# Reading an antibody interface with Lactobacillus thioredoxin

The target is thioredoxin from Lactobacillus, a member of a family of small redox proteins.

Target sequence: MIKNSLNTIPDNAVLYFDNDWCAQCYGETNVVKDFTQIVGDVVPFYEINVNEKPELAQKFEVWSAPSIVLIKNGKKVDQFSKFLNFNQFKTLFNYYFSSLKSKEVKEHAR

The site joins a stretch of strands and loops, rich in charged and polar residues, to a helix bearing leucine and tyrosine side chains. The binder is an antibody Fv with a heavy chain (HC) and a light chain (LC).

Starting design: VH: QVQLQESGPGLVKPSETLSLTCTVSGFSISEGTWHWVRQAPGKGLEWLGVIVGGEDKEYNTPFTSRLTISVDTSKNQFSLKLSSVTAADTAVYYCARVEEMALQHWGQGTLVTVSS VL: EIVLTQSPDFQSVTPKEKVTITCRASQSVGDGLHWYQQKPDQSPKLLIKHASTLQSGIPSRFSGSGSGTDFTLTINSLEAEDAATYYCQQRYTFPATFGQGTKLEIK

The two are predicted to dock like this:
């Protein structure tokens, strides 16, 4: 469920930035795809190519790829300017978005 | 370039409210993730709470009834209020900012003594 | 709440020796464990994040390893300036918690 077009800043989102020359981005794209299959549509995920959308990279102060920007309540709350493996991605996602998952998890765990 | 500085009264009477401010430069307080941590004399670090994106607040369980974290965006500050203090609340109080999930930037810390 | 238990609480060490500090979590924290150094009358300073990522400006004699519940901070050749208290911290699950600390002194 990865989106390729960002027009307005959502209340909650994961922004994944890649570029055309990024060797690590192949691996990061696979991690993002695998992770989104597990979390479903808890928050939207966006893939943004820095070469195609340099204005978005500038807006979010992204200077390298791969980069992950986390949006909560319409604000950037953290940013990672490095490759994240699946477990690292799970940790950051659970930390920042656990309130949304906690409601779903509590309902399912009953 | 991010710098944090704690300020506030160094002495607070028992049962009153401890009030501290963290002044931030080099980064907007309305973004990012900001923590309060304290350390009683001769003791370890104790996490108090966090404010995320200038809005979402979470407090450590023992403090949920006494702790308030707030933000003043016009002054680029975030604040801590701890009500009904006792001698057990005597500590050095730190503010800190998160980078990549870790507490990367810390203030100098300020000692607050709770005493009659 | 996740309890982090450090060992040892205190160690008196000779310069140039290898020092190992452990941190054990009461339940898995993945690699979401971080190490801080605190010298007397100073703020904590981040040494290692995500179990093993050494921070810029930290000497290469420091290293971290582990995942899940068992983590280690290693100082390969202790320097006099490394006398400090070391804390592990997790932010894998709310609330964030710290280990009780390990104080290193120089003989």
């Amino acid at each position: 469920m990865i989106k390729n077009s960002l027009n307005t800043i959502p209340d909650n989102a994961v922004l994944y930035f890649d570029n055309d020359w990024c060797a690590q981005c192949y691996g990061e794209t696979n991690v993002v795809k695998d992770f989104t299959q597990i979390v479903g549509d808890v928050v939207p995920f966006y893939e943004i190519n820095v070469n195609e959308k340099p204005e978005l990279a500038q807006k979010f102060e992204v200077w390298s790829a791969p980069s992950i920007v986390l949006i909560k309540n319409g604000k950037k709350v953290d940013q990672f300017s490095k490759f994240l493996n699946f477990n690292q991605f799970k940790t950051l996602f659970n930390y920042y978005f656990s309130s949304l998952k906690s409601k779903e998890v509590k309902e399912h765990a009953r | 370039q991010v710098q944090l500085q704690e300020s506030g009264p160094g002495l607070v009477k028992p049962s009153e409210t401890l009030s501290l401010t963290c002044t931030v430069s080099g980064f907007s307080i309305s973004e990012g993730t900001w923590h309060w941590v304290r350390q009683a004399p001769g003791k370890g670090l104790e996490w108090l709470g966090v404010i995320v994106g200038g809005e979402d607040k979470e407090y450590n369980t023992p403090f949920t009834s006494r702790l308030t974290i707030s933000v003043d965006t016009s002054k680029n500050q975030f604040s801590l209020k701890l009500s009904s203090v006792t001698a057990a609340d005597t500590a050095v109080y730190y503010c800190a900012r998160v980078e990549e999930m870790a507490l990367q930037h810390w203030g100098q810390g300020t000692l607050v003594t709770v005493s009659s | 709440e996740i309890v982090l238990t450090q060992s040892p609480d205190f160690q008196s060490v000779t310069p140039k020796e290898k020092v190992t500090i452990t941190c054990r979590a009461s339940q898995s924290v993945g690699d979401g464990l971080h190490w801080y150094q605190q010298k007397p009358d100073q703020s904590p300073k981040l040494l290692i994040k995500h179990a093993s990522t050494l921070q810029s400006g930290i000497p290469s004699r420091f290293s971290g390893s582990g995942s899940g519940t068992d983590f280690t901070l290693t100082i390969n050749s202790l320097e006099a300036e490394d006398a400090a208290t070391y804390y592990c911290q997790q932010r894998y699950t709310f609330p964030a918690t710290f280990g009780q600390g390990t104080k290193l002194e120089i003989k």

Numbering runs sequentially along each chain and follows no antibody convention. All structures and changes in binding described here are computed predictions, not measurements. Each design adds one mutation to the best design so far and is compared with it.

## HC S30->R

What happens when arginine replaces this serine in CDR-H1?

Prediction: Binding is weaker in the model. HC S30 only grazes target K75, and the arginine variant cannot be placed reliably on the target. A positive charge beside a lysine may be unfavorable, though that is an inference. Serine stays.

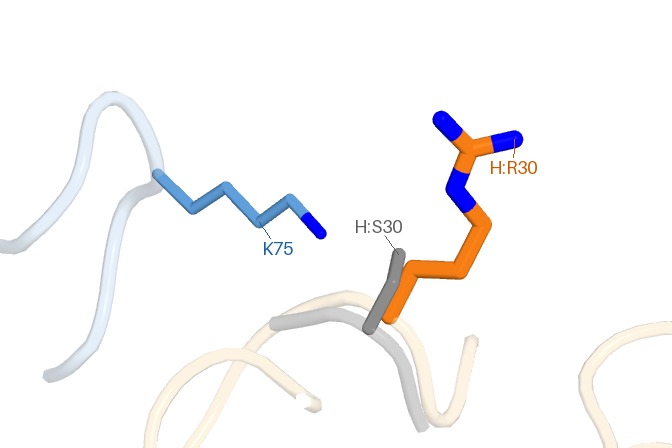
HC S30->R near target K75, with the old side chain in gray, the new one in orange and the target in blue. In every panel, a dashed line is a polar contact in that particular model; some don't hold up in repeat predictions, and the text doesn't count them.

## HC M101->H

Can histidine stand in for methionine in CDR-H3?

Prediction: The mutation is expected to reduce affinity. HC M101 makes a backbone hydrogen bond to target D78 and nestles against target F80, L92, Y95 and Y96. The histidine variant has no dependable pose, but a rigid, polar ring plausibly suits this hydrophobic patch less well than a flexible, nonpolar chain. Methionine is kept.

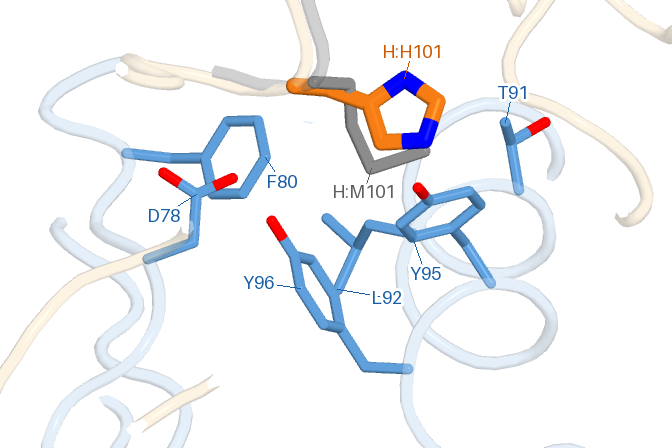
HC M101->H with target D78, F80, T91, L92, Y95 and Y96.

## HC G53->H

How does CDR-H2 respond when this glycine becomes histidine?

Prediction: This design is inferior by the score. HC G53 lightly brushes target K75 and V77, and the model finds no trustworthy arrangement with histidine. There may be too little room for a ring so near the target strand. Glycine remains.

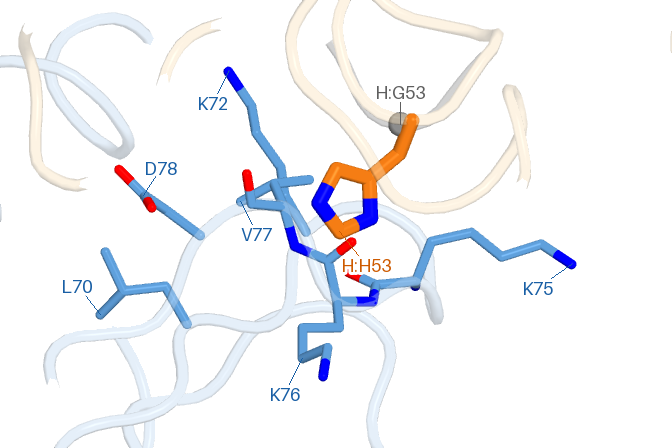
HC G53->H laid onto the earlier design's pose, with target L70, K72 and K75 through D78.

## HC M101->V

What does valine do in place of the CDR-H3 methionine?

Prediction: It is predicted to impair binding. Methionine reaches target F80, L92, Y95 and Y96, while the valine variant's placement is uncertain. Valine is nonpolar but short and branched, which suggests that this patch needs reach and shape as well as hydrophobicity. The mutation is dropped.

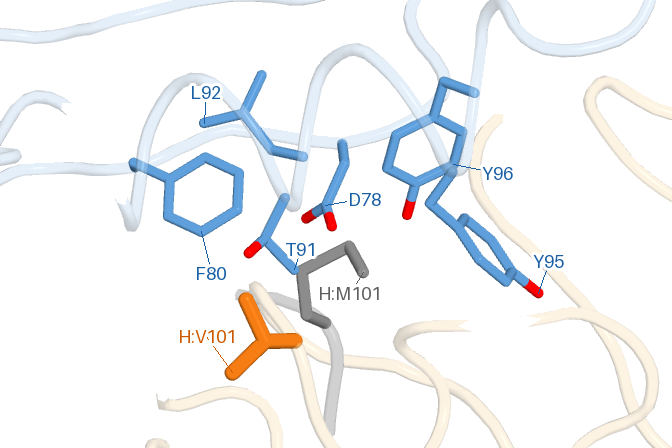
HC M101->V laid onto the earlier design's pose, with target D78, F80, T91, L92, Y95 and Y96.

## HC G32->A

Does adding one methyl group in CDR-H1 change anything?

Prediction: Modelled binding is weaker. HC G32 forms a backbone-to-backbone hydrogen bond with target K76, and alanine yields no reliable complex. Such a close approach of two main chains may depend on glycine's small size or its unusual backbone freedom. The starting design is still the best so far.

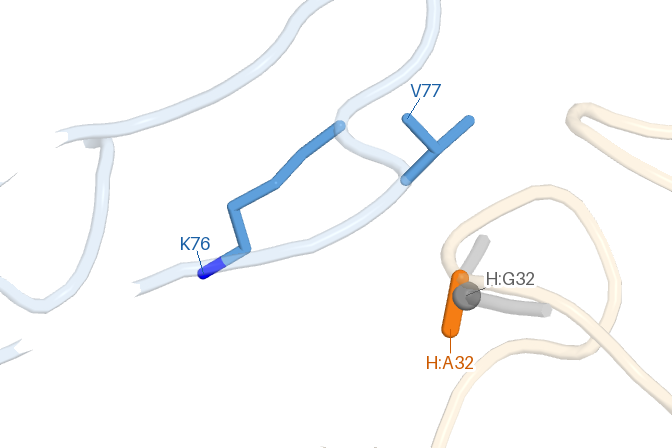
HC G32->A beside target K76 and V77.

## LC G30->D

What follows from putting aspartate at this CDR-L1 glycine?

Prediction: The mutation is expected to enhance affinity. LC G30 has no persistent contact with the target, whereas LC D30 forms a salt bridge with target K90. Its neighbor LC D31 also comes to rest against target Q88. Pairing an acid with the lysine probably helps draw this loop toward the helix. LC D30 is carried forward.

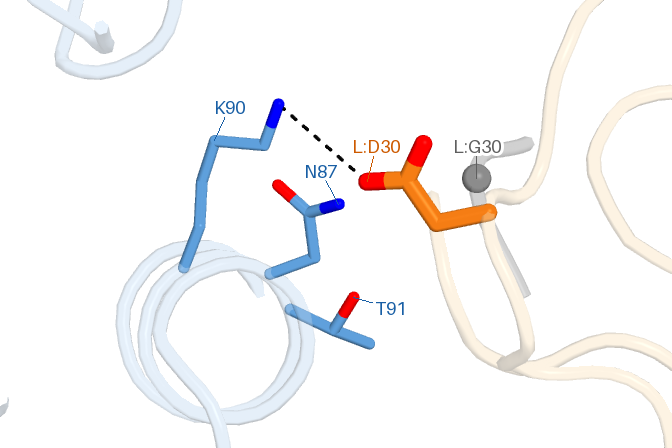
LC G30->D with target N87, K90 and T91.

## HC G32->D

How does the same substitution fare in CDR-H1?

Prediction: Computed binding is far weaker. The glycine's backbone bond to target K76 is again at stake, and the model cannot settle on a bound arrangement. As with alanine, a side chain may crowd the strand, and a negative charge near target D78 could add to the cost. HC G32 stays.

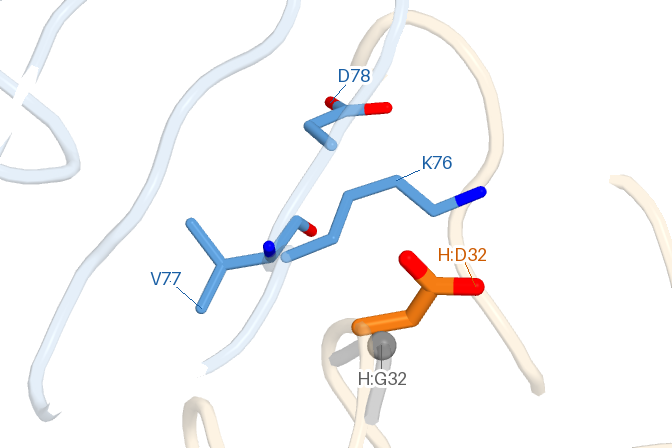
HC G32->D with target K76, V77 and D78.

## HC S30->I

What if the CDR-H1 serine becomes isoleucine?

Prediction: Expected affinity is about unchanged. Isoleucine lies against target K75, which serine only skims, yet the closer contact brings no clear benefit. Tolerance of this larger, neutral residue fits the idea that arginine's charge is the trouble here. The best design so far keeps serine.

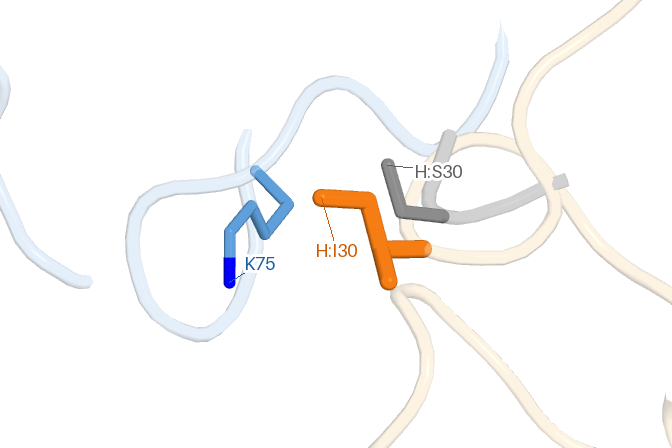
HC S30->I beside target K75.

## HC D56->Y

What comes of exchanging aspartate for tyrosine in CDR-H2?

Prediction: The design is far inferior by the score. HC D56 rests against target K72, forms a salt bridge with it and hydrogen-bonds to target N73. The tyrosine variant's contacts cannot be assigned with confidence. Losing the charge while adding bulk at a polar spot is a likely cause, and aspartate is retained.

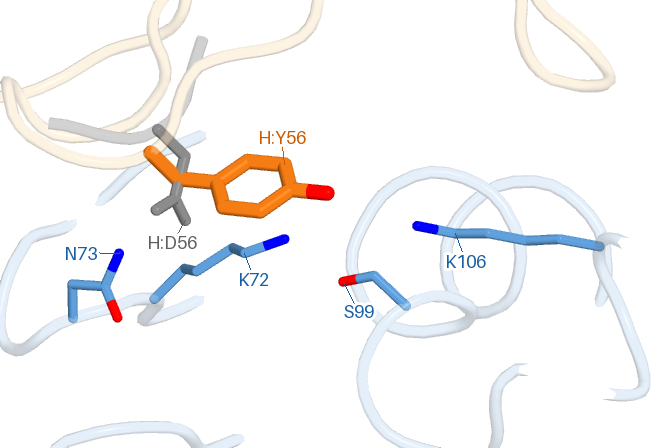
HC D56->Y with target K72, N73, S99 and K106.

## HC T33->Y

How does tyrosine compare with this CDR-H1 threonine?

Prediction: It is expected to reduce affinity sharply. In the best design so far, HC T33 hydrogen-bonds to the backbone of target V77 and touches target Y96. No convincing pose emerges for tyrosine. Its hydroxyl sits at the far end of a large ring, so it probably cannot make the same short-range bond. Threonine stays.

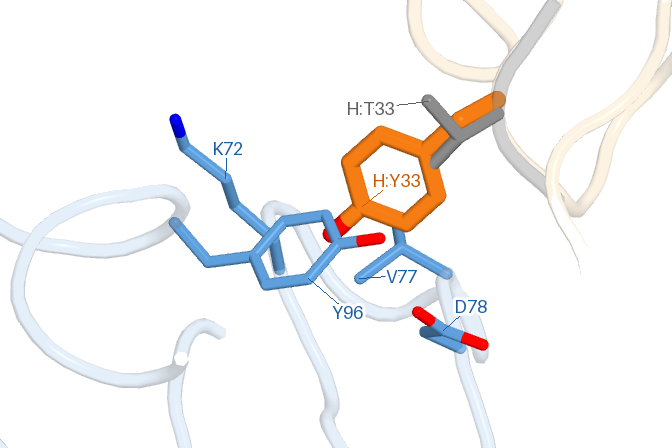
HC T33->Y laid onto the earlier design's pose, with target K72, V77, D78 and Y96.

## LC G32->F

What happens when phenylalanine replaces this glycine in CDR-L1?

Prediction: Modelled binding is much stronger. LC G32 scarcely reaches target T91, while LC F32 presses against both Q88 and T91 of the target. These residues lie about one turn apart on the helix, and the ring appears to fill vacant space over them. Even polar side chains have carbon surfaces that a ring can cover. LC F32 joins LC D30 in the best design so far.

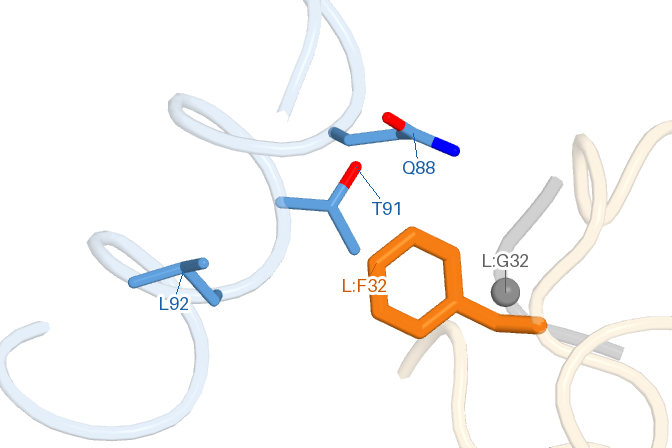
LC G32->F with target Q88, T91 and L92.

## HC E100->D

Does shortening this CDR-H3 acid by one carbon matter?

Prediction: The change is predicted to impair binding. Both residues make a backbone hydrogen bond to target D78, but only glutamate leans on target F80 and bonds to the backbone of target S81. Aspartate seems too short for that job. Elsewhere, LC D30 gains packing and a hydrogen bond with target Q88, and LC D31 gains a salt bridge with target K82. These evidently do not compensate, so HC E100 remains.

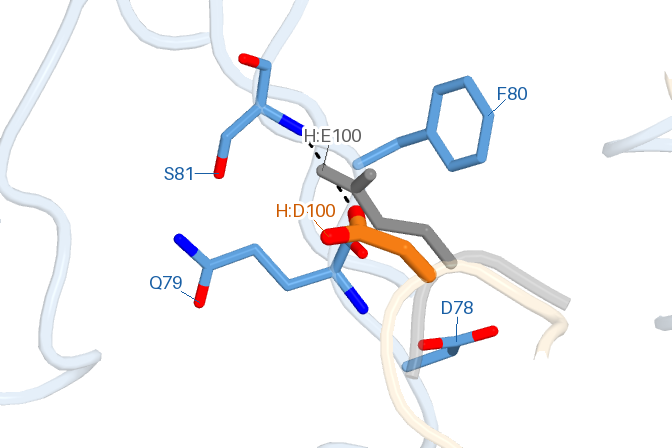
HC E100->D with target D78, Q79, F80 and S81.

## HC M101->Y

How does tyrosine perform at the CDR-H3 methionine position?

Prediction: Computed binding is much weaker. Tyrosine keeps the backbone bond to target D78 and the packing against target F80, L92, Y95 and Y96, and LC F32 even gains contact with target L92. The contacts therefore do not explain the loss. A strained fit or a buried hydroxyl is possible, consistent with histidine and valine also falling short of the slim, flexible methionine. HC M101 is kept.

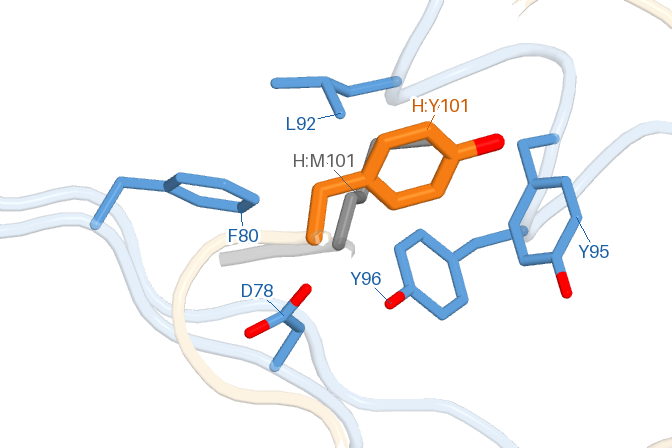
HC M101->Y with target D78, F80, L92, Y95 and Y96.

## HC D56->Q

What does glutamine do in place of the CDR-H2 aspartate?

Prediction: It is inferior by the score. Glutamine still lies against target K72, but a hydrogen bond replaces the salt bridge, and the bond to target N73 disappears. Together with the larger loss for tyrosine, this suggests that a compact acid suits the spot and a neutral amide only partly substitutes. Aspartate stays.

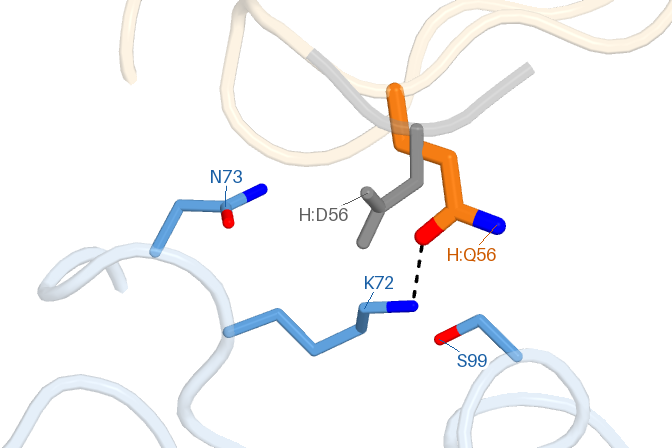
HC D56->Q with target K72, N73 and S99.

## LC F32->S

What if serine takes over from the CDR-L1 phenylalanine?

Prediction: The mutation is expected to reduce affinity greatly. The ring's packing on target Q88 and T91 shrinks to a faint touch on T91, and HC M101 loses contact with target L92. Serine, like glycine, is probably too small to fill this space, and the ring may also help seat the neighboring HC loop. LC F32 is retained.

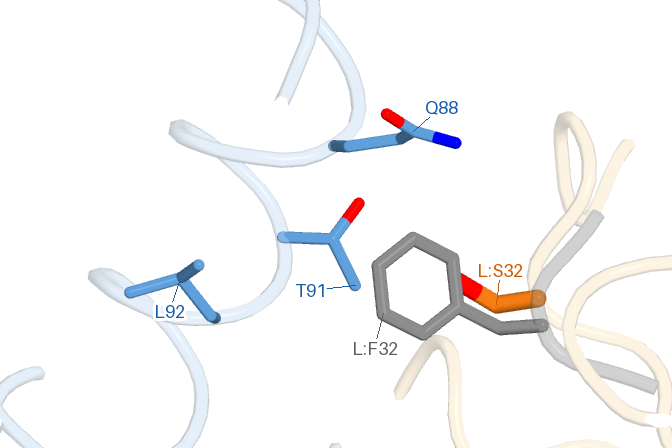
LC F32->S with target Q88, T91 and L92.

## LC R91->S

What results from changing arginine to serine in CDR-L3?

Prediction: This is predicted to improve binding. LC R91 hydrogen-bonds to target Y95 and lies against it, whereas serine hardly meets it. In exchange, LC H50 gains packing on target F80, and LC F94 on target S99 and L100. Removing the long side chain may let the surrounding loops settle closer, outweighing the direct contacts lost. LC S91 is carried forward.

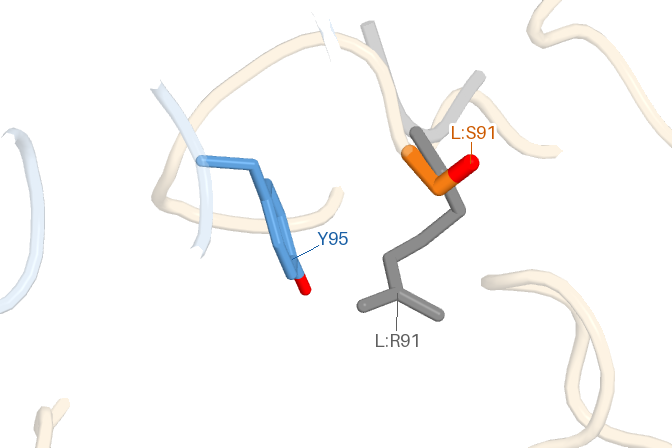
LC R91->S beside target Y95.

## LC G30->D, LC G32->F and LC R91->S together

The best design overall carries these three mutations and an unchanged HC. Its predicted binding is far stronger than that of the starting design, and its interface is modelled with confidence.

Final design: VH: QVQLQESGPGLVKPSETLSLTCTVSGFSISEGTWHWVRQAPGKGLEWLGVIVGGEDKEYNTPFTSRLTISVDTSKNQFSLKLSSVTAADTAVYYCARVEEMALQHWGQGTLVTVSS VL: EIVLTQSPDFQSVTPKEKVTITCRASQSVDDFLHWYQQKPDQSPKLLIKHASTLQSGIPSRFSGSGSGTDFTLTINSLEAEDAATYYCQQSYTFPATFGQGTKLEIK

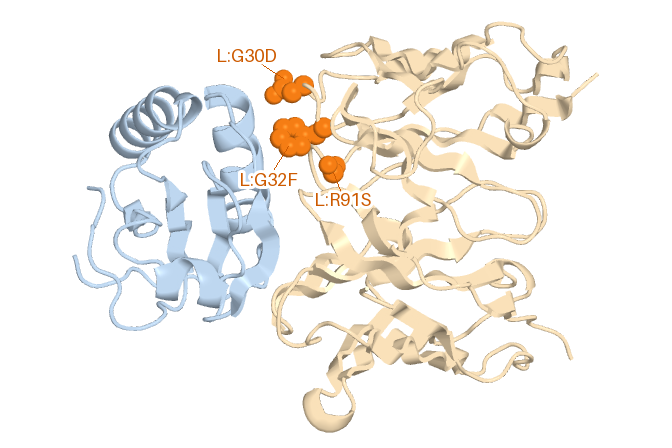
The whole final complex, with the target in pale blue, the binder in pale orange and the side chains from LC G30->D, G32->F and R91->S as orange spheres.

## What this target wants from a binder

Along the target strand, the predictions favor small residues that allow a close approach: HC G32 and T33 bonding to the backbone of target K76 and V77, with HC G53 nearby. They favor an acid on either side, aspartate at HC 56 for target K72 and the longer glutamate at HC 100 for target F80 and S81. For the patch formed by target F80, L92, Y95 and Y96, flexible, nonpolar methionine at HC 101 outranks every replacement tried.

Over the helix, they favor a large ring at LC 32 to cover target Q88 and T91. They also prefer serine to arginine at LC 91, with LC F94 then spanning target Y95, S99 and L100. Aspartate is preferred to glycine at LC 30, although its salt bridge to target K90 is not among the final design's contacts.

The predictions argue against adding bulk at HC 32, 33 or 53, placing arginine at HC 30, removing the charge at HC 56, shortening HC E100, putting a ring or a short branched side chain at HC 101, and shrinking LC F32.